The target is a DUF3052 domain-containing protein from Actinomycetota.

Target sequence: MPDEPDAPSENAAGEKPADNPLHKKLGMRPGASGLVIAPPADDDNPLLPLPESFSVLAGFEDLGSAEGPFDYIHVFARDRGELAELFSQLRDKLAPSGSLWISWIKMSADRRSGGIGGDINENIIRRIALTNAMVDVKIAALDRTWSALKVVRRKH

Starting minibinder: SIEEEIRFLEERIEGLIGYLIPLINELIIAVESGDPIDAYWTAEEIDDVLEYLNKTIRQYRIAKALAQ

Here is the predicted structure of the unmutated complex.
Amino acid sequence: MPDEPDAPSENAAGEKPADNPLHKKLGMRPGASGLVIAPPADDDNPLLPLPESFSVLAGFEDLGSAEGPFDYIHVFARDRGELAELFSQLRDKLAPSGSLWISWIKMSADRRSGGIGGDINENIIRRIALTNAMVDVKIAALDRTWSALKVVRRKH
Amino acid sequence: SIEEEIRFLEERIEGLIGYLIPLINELIIAVESGDPIDAYWTAEEIDDVLEYLNKTIRQYRIAKALAQ
Repeated sequence: MPDEPDAPSENAAGEKPADNPLHKKLGMRPGASGLVIAPPADDDNPLLPLPESFSVLAGFEDLGSAEGPFDYIHVFARDRGELAELFSQLRDKLAPSGSLWISWIKMSADRRSGGIGGDINENIIRRIALTNAMVDVKIAALDRTWSALKVVRRKH
Repeated sequence: SIEEEIRFLEERIEGLIGYLIPLINELIIAVESGDPIDAYWTAEEIDDVLEYLNKTIRQYRIAKALAQ
């Protein structure tokens, strides 16, 4: 008999947290240590509201000072060279069972916006991940603009 | 090439199995320790991994058939 998991309780102030079903699909657990890098502006950010235990970097310049390990890292990637250069650092900041999600702008959204998307797609991310001893384990659409690929450390 | 895709799919299948085995062990631990929240999240992750594995195996069967 499947049991419904416990829903998040109301906080002490009686305020109900927003229930974002995408968080369950992405594994964004309350209380987990999370890092979100280079998200779109708040009005366009499909991950909001973030769990309180998650932090945000507007770009990659502060990645070196972000202390890990993180249970969850989510990167909004727009440039394959930048992602490739930083990927091992992202991997190394993951907790042993941590997940790295890489989001990219869908081809269909790129065409609708006049080609303003980056030079990155699912195949590029898969190849960079394999080069860094990581394997993709899940794919998700975040909204009409962004898709995401979950990668984890390969184990033998 | 189709051969390159087959190799990629084989590597993904191997990686998914390698990820799944520790999840099963985590689930056993969660149940033994009486942690129903951790057990739920771990079981949901196992289900997601199995779904992706099934999709990957379907892609693999198609790729093998095209290569024949």

All structures and outcomes here were computed rather than measured, with each effect inferred by comparing predicted interfaces.

The first mutant combined G15V and W41E. The binder's Gly15, in helix 1, grazed target Val135, while Trp41, in helix 2, lay against target Lys24 and Arg29. Applied to the starting design, the pair was predicted to disfavor binding. The mutant could not be placed reliably, so crowding by valine and loss of the aromatic surface both remained possible causes.

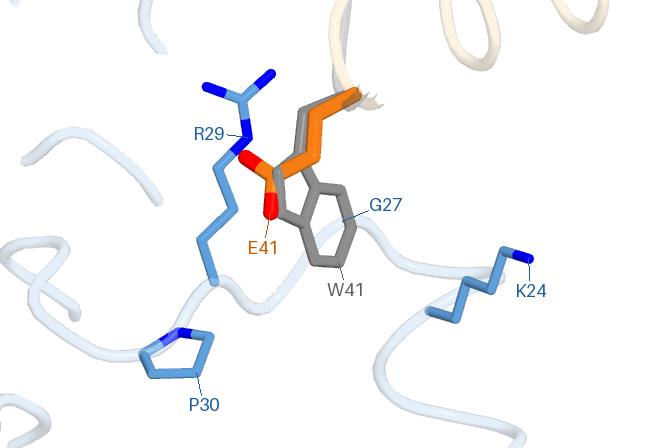
W41E on the starting pose near target Lys24 and Arg29, with the old side chain gray, the new one orange and target residues blue. Only one of the repeated predictions is pictured each time, with dashes for its possible hydrogen bonds; the text counts only contacts that most of the models share.

I28R changed a helix 1 residue with no consistent target contact. Predicted association was on par with the starting design. Arginine also found no partner, which probably explains the indifference.

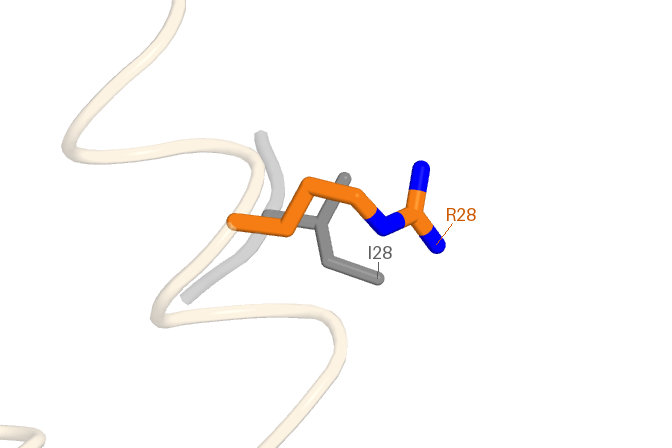
I28R, with no target residue close enough to draw.

R12I replaced a helix 1 arginine that formed a salt bridge with target Asp136 but sat near the like-charged Arg126. The modelled interaction benefited greatly, and this became the current lead. Isoleucine nestled against target Arg126, Leu130 and Asp136, while the binder's Lys55 and Gln59 gained bonds to target Glu122 and Arg126. Removing repulsion and adding nonpolar contact apparently outweighed the lost salt bridges, here and at the binder's Glu5 and Glu14.

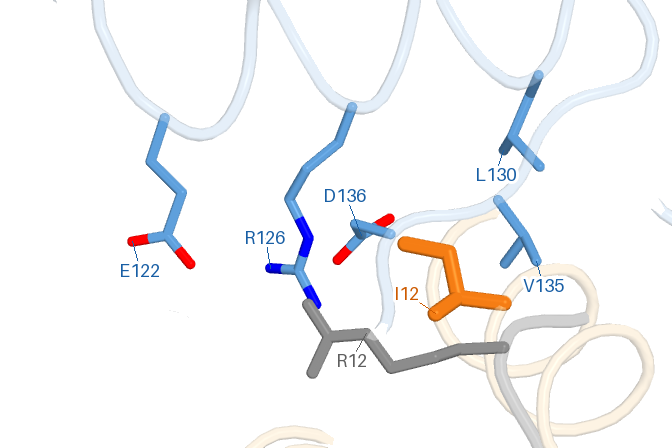
R12I beside target Arg126, Leu130 and Asp136.

D48T removed a helix 2 carboxylate paired with target Lys138. Applied to the current lead, it was predicted to disfavor binding strongly. Threonine still touched the lysine but could not match its charge. The binder's Glu45 picked up a salt bridge to Lys138, evidently without making up the loss.

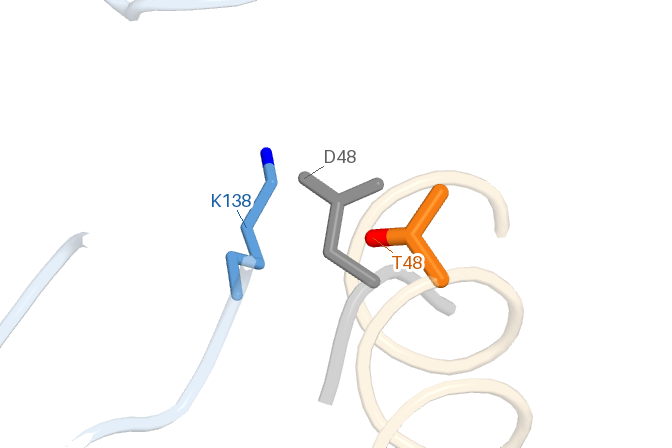
D48T next to target Lys138.

The next mutant carried L16V and Y52E. Leu16, in helix 1, rested on target Val137. Tyr52, in helix 2, hydrogen-bonded to target Asp136 and covered the strand through Ile139, plus Leu149. Predicted association matched the current lead. Valine kept the Val137 contact, while glutamate lost the hydrogen bond and approached the acidic Glu122 and Asp136. New bonds from the binder's Tyr19 to Lys150 and Glu45 to Lys138 may have compensated.

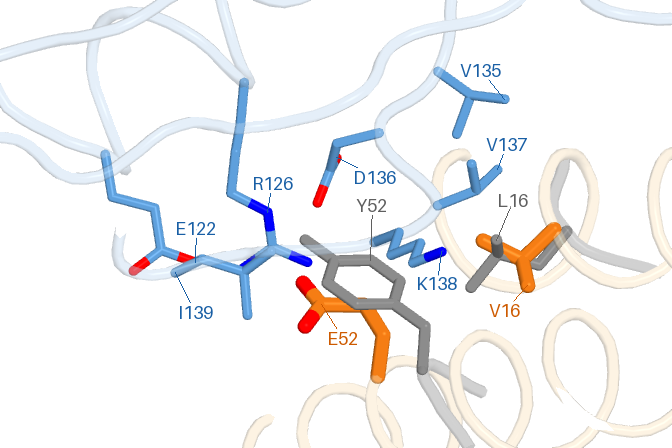
Y52E and L16V near target Glu122, Asp136, Val137 and Lys138.

Q59D altered a helix 2 glutamine that hydrogen-bonded to target Arg126. The computed interaction was essentially unaffected. The shorter aspartate made no lasting contact despite its complementary charge, suggesting that the original bond contributed little.

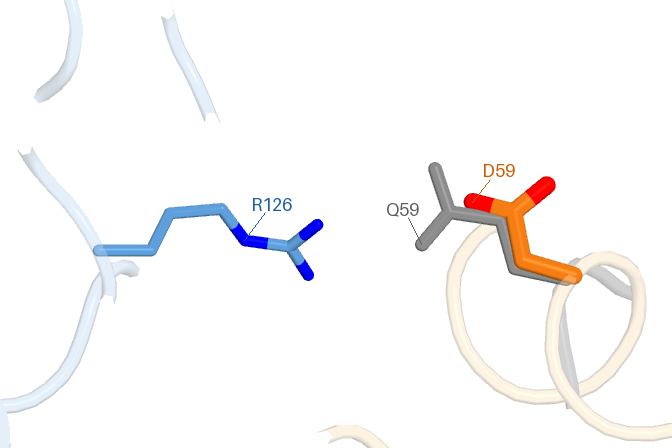
Q59D near target Arg126.

L16S and Y52H revisited the leucine on target Val137 and the tyrosine bonded to Asp136. Together they were predicted to favor binding, and the mutant became the current lead. Serine only skimmed the strand, while histidine kept the Asp136 hydrogen bond and contact from Val137 through Ile139. The binder's Tyr19 also bonded to Lys150, and Glu14 regained Arg154. A smaller polar ring may suit this strand, but neither mutation was tested alone.

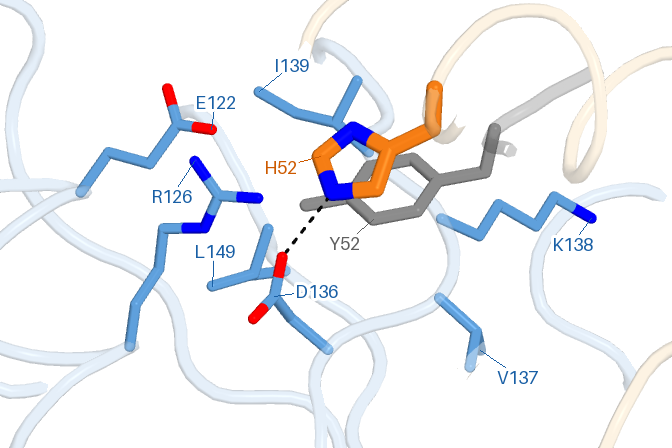
Y52H along target Asp136, Val137, Lys138 and Ile139.

Y19K replaced a helix 1 tyrosine that lay over target Val137 and Val152 and hydrogen-bonded to Lys150. Predicted association was heavily disfavored relative to the current lead. No dependable binding geometry emerged. Lysine probably covered the valines poorly, and it brought positive charge toward Lys150.

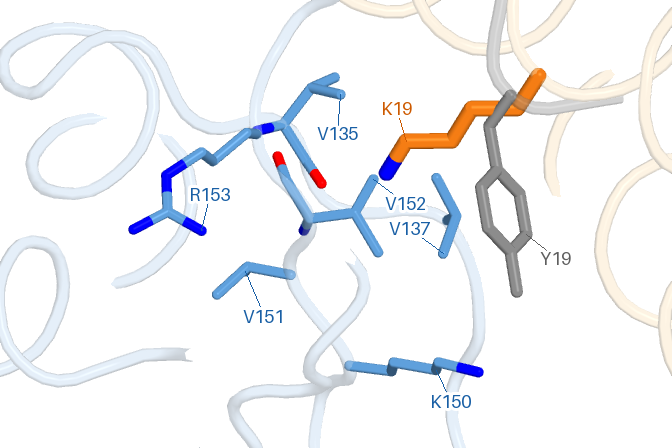
Y19K on the lead's pose, near target Val137, Lys150 and Val152.

E11D came paired with Y19H. In helix 1, Glu11 touched target Leu130 and formed a salt bridge with Arg154, while Tyr19 held the valines and Lys150. The modelled interaction suffered badly, and the binder's placement became uncertain. Both replacements have less reach. The result fitted a need for tyrosine's broad ring at position 19, although Asp11 could also have been responsible.

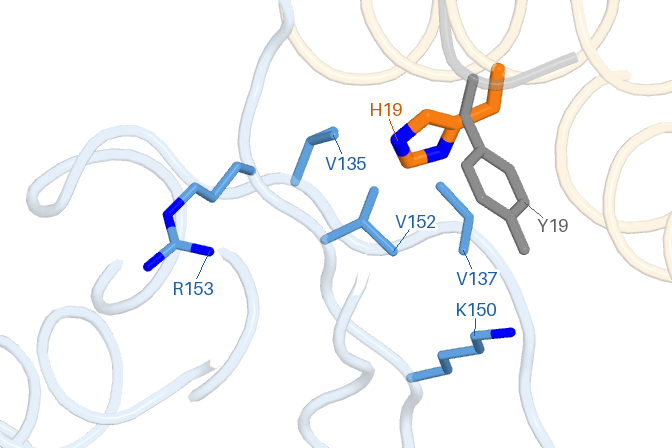
Y19H on the lead's pose, near target Val137, Lys150 and Val152.

I12Y and V49Y enlarged Ile12, which sat against target Arg126 and Val135, and Val49, a helix 2 residue brushing Val137. Applied to the current lead, they were predicted to disfavor binding sharply. The model found no convincing arrangement, perhaps because one or both rings were too bulky for these spaces.

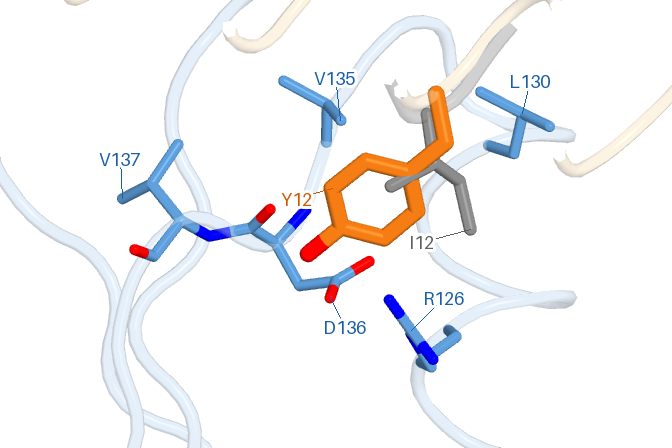
I12Y on the lead's pose, near target Arg126, Leu130 and Val135.

I37E put a charge at a helix 2 position with no stable target contact. Computed association stayed level with the current lead. Glutamate just reached target Lys24, without forming a salt bridge that might have helped.

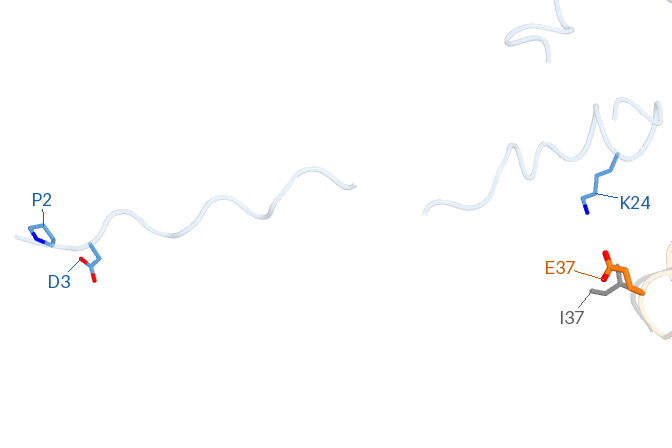
I37E near target Pro2, Asp3 and Lys24.

Y40I changed a helix 2 tyrosine that had no persistent target contact in the current lead. The predicted interaction was about the same. Isoleucine was equally unengaged, and losing the distant bridge from the binder's Glu14 to Arg154 had no evident cost.

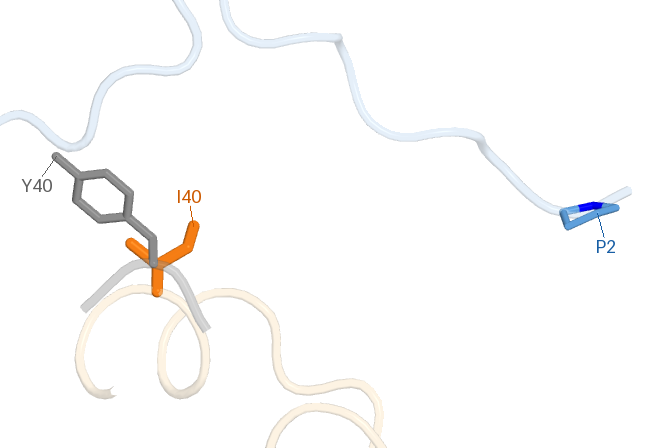
Y40I near target Pro2.

E14I and P22Y, both in helix 1, replaced the glutamate paired with target Arg154 and a proline at the edge of Lys155. The combination was predicted to favor binding and became the current lead. Isoleucine scarcely met Arg154, but Tyr22 hydrogen-bonded to target Ser97 and leaned on Lys155. The binder's Tyr19 shifted from Val137 and Lys150 toward Lys155, and Asp38 gained a salt bridge to Arg29. The new ring and a more regular helix without proline are plausible explanations, though the mutations were not separated.

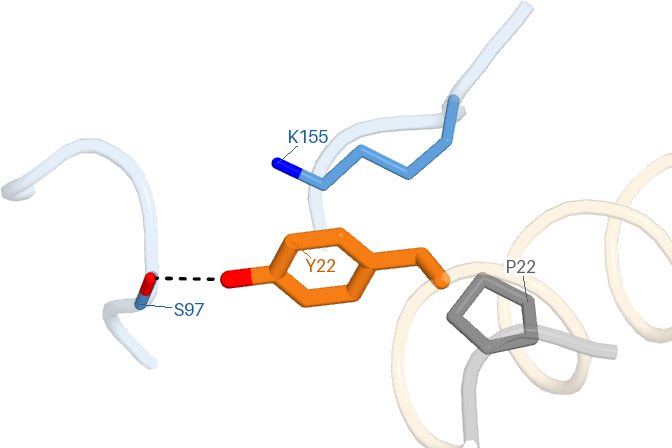
P22Y beside target Ser97 and Lys155.

Y22R then exchanged that tyrosine, with its Ser97 and Lys155 contacts, for arginine. Predicted association fell far below the current lead. The binder adopted a different pose, with Arg22 glancing off target Met107. Since proline had been tolerated here, positive charge near Lys155 probably added to the cost of losing the ring.

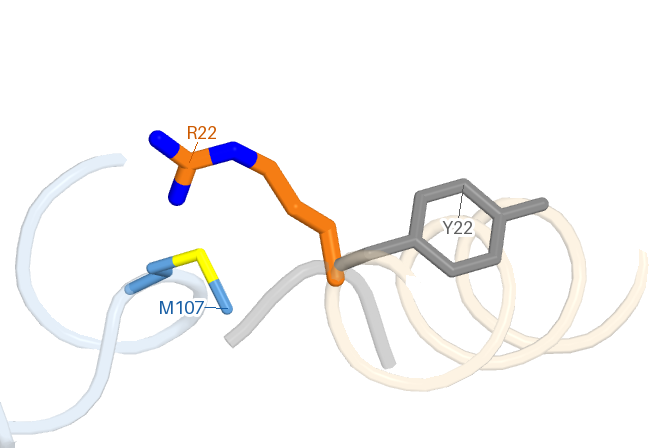
Y22R near target Met107, with the previous binder overlaid on the new pose.

F8E and D48Y changed Phe8, which lay against target Arg127 and Leu130 from helix 1, and Asp48, the partner of Lys138. The modelled interaction suffered. Glu8 formed a salt bridge with Arg127 and still touched Leu130. Tyr48 contacted target Lys25 and Lys138 but, like threonine earlier, offered no charge pairing. That loss was a likely contributor, although removing the phenylalanine may also have mattered.

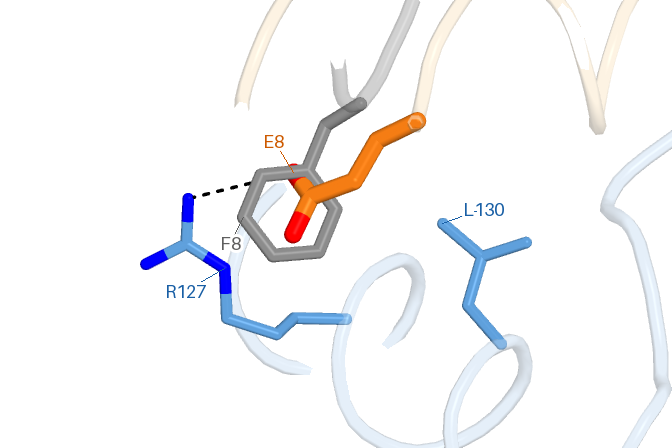
F8E beside target Arg127 and Leu130.

E4W was combined with Y40G. Glu4, in helix 1, had no regular partner, whereas Tyr40 now touched target Ala7 and Pro8 and hydrogen-bonded to Lys24. Applied to the current lead, the pair was predicted to be binding-neutral. Tryptophan brushed target Arg127, and glycine gave up the tyrosine's contacts. Those had come and gone between models, so they were probably dispensable.

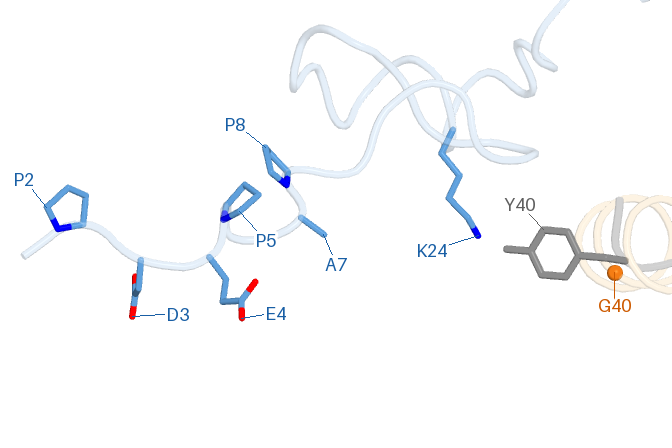
Y40G near target Ala7, Pro8 and Lys24.

I14L and G18S altered helix 1 residues in faint contact with target Arg154 and Lys155, respectively. Predicted association was on par with the current lead. Leucine lost touch with the target, serine settled against Lys155, and the binder's Tyr19 regained Val137. These small shifts apparently added little overall.

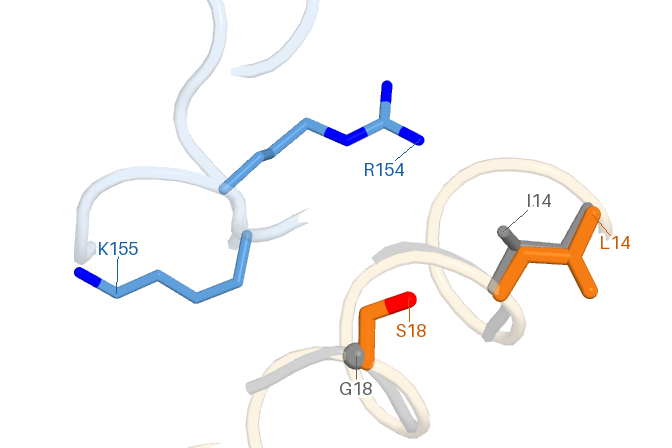
G18S and I14L near target Arg154 and Lys155.

The best design therefore carried R12I, E14I, L16S, P22Y and Y52H. Its interface was modelled with confidence, and it was predicted to bind far better than the start.

Final sequence: SIEEEIRFLEEIIIGSIGYLIYLINELIIAVESGDPIDAYWTAEEIDDVLEHLNKTIRQYRIAKALAQ

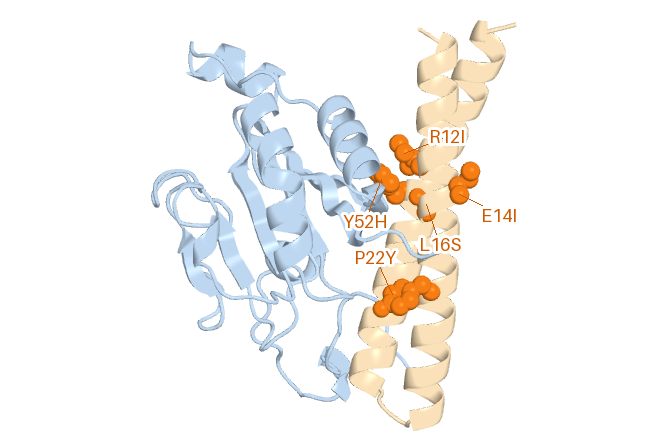
The final complex, with the target pale blue, the binder pale orange and side chains that differ from the start as orange spheres.

For this target, the predictions favored a compact hydrophobic residue at binder position 12, against target Arg126, Leu130 and Val135, and a carboxylate at 48 for Lys138. They also favored tyrosines at 19, over Val152 and Lys155, and at 22, reaching Ser97 and Lys155. Histidine at 52, bonded to Asp136, did well alongside serine at 16. The binder's Phe8, Glu11, Gly15, Trp41 and Val49 looked worth keeping, though each was changed only as part of a pair.

The predictions argued against positive charge at 12, 19 or 22, all near basic target residues, against neutralizing 48, and against bulky rings at 12 and 49 together. Positions 4, 18, 28, 37, 40 and 59 tolerated the replacements tried and seemed to carry little of the interface.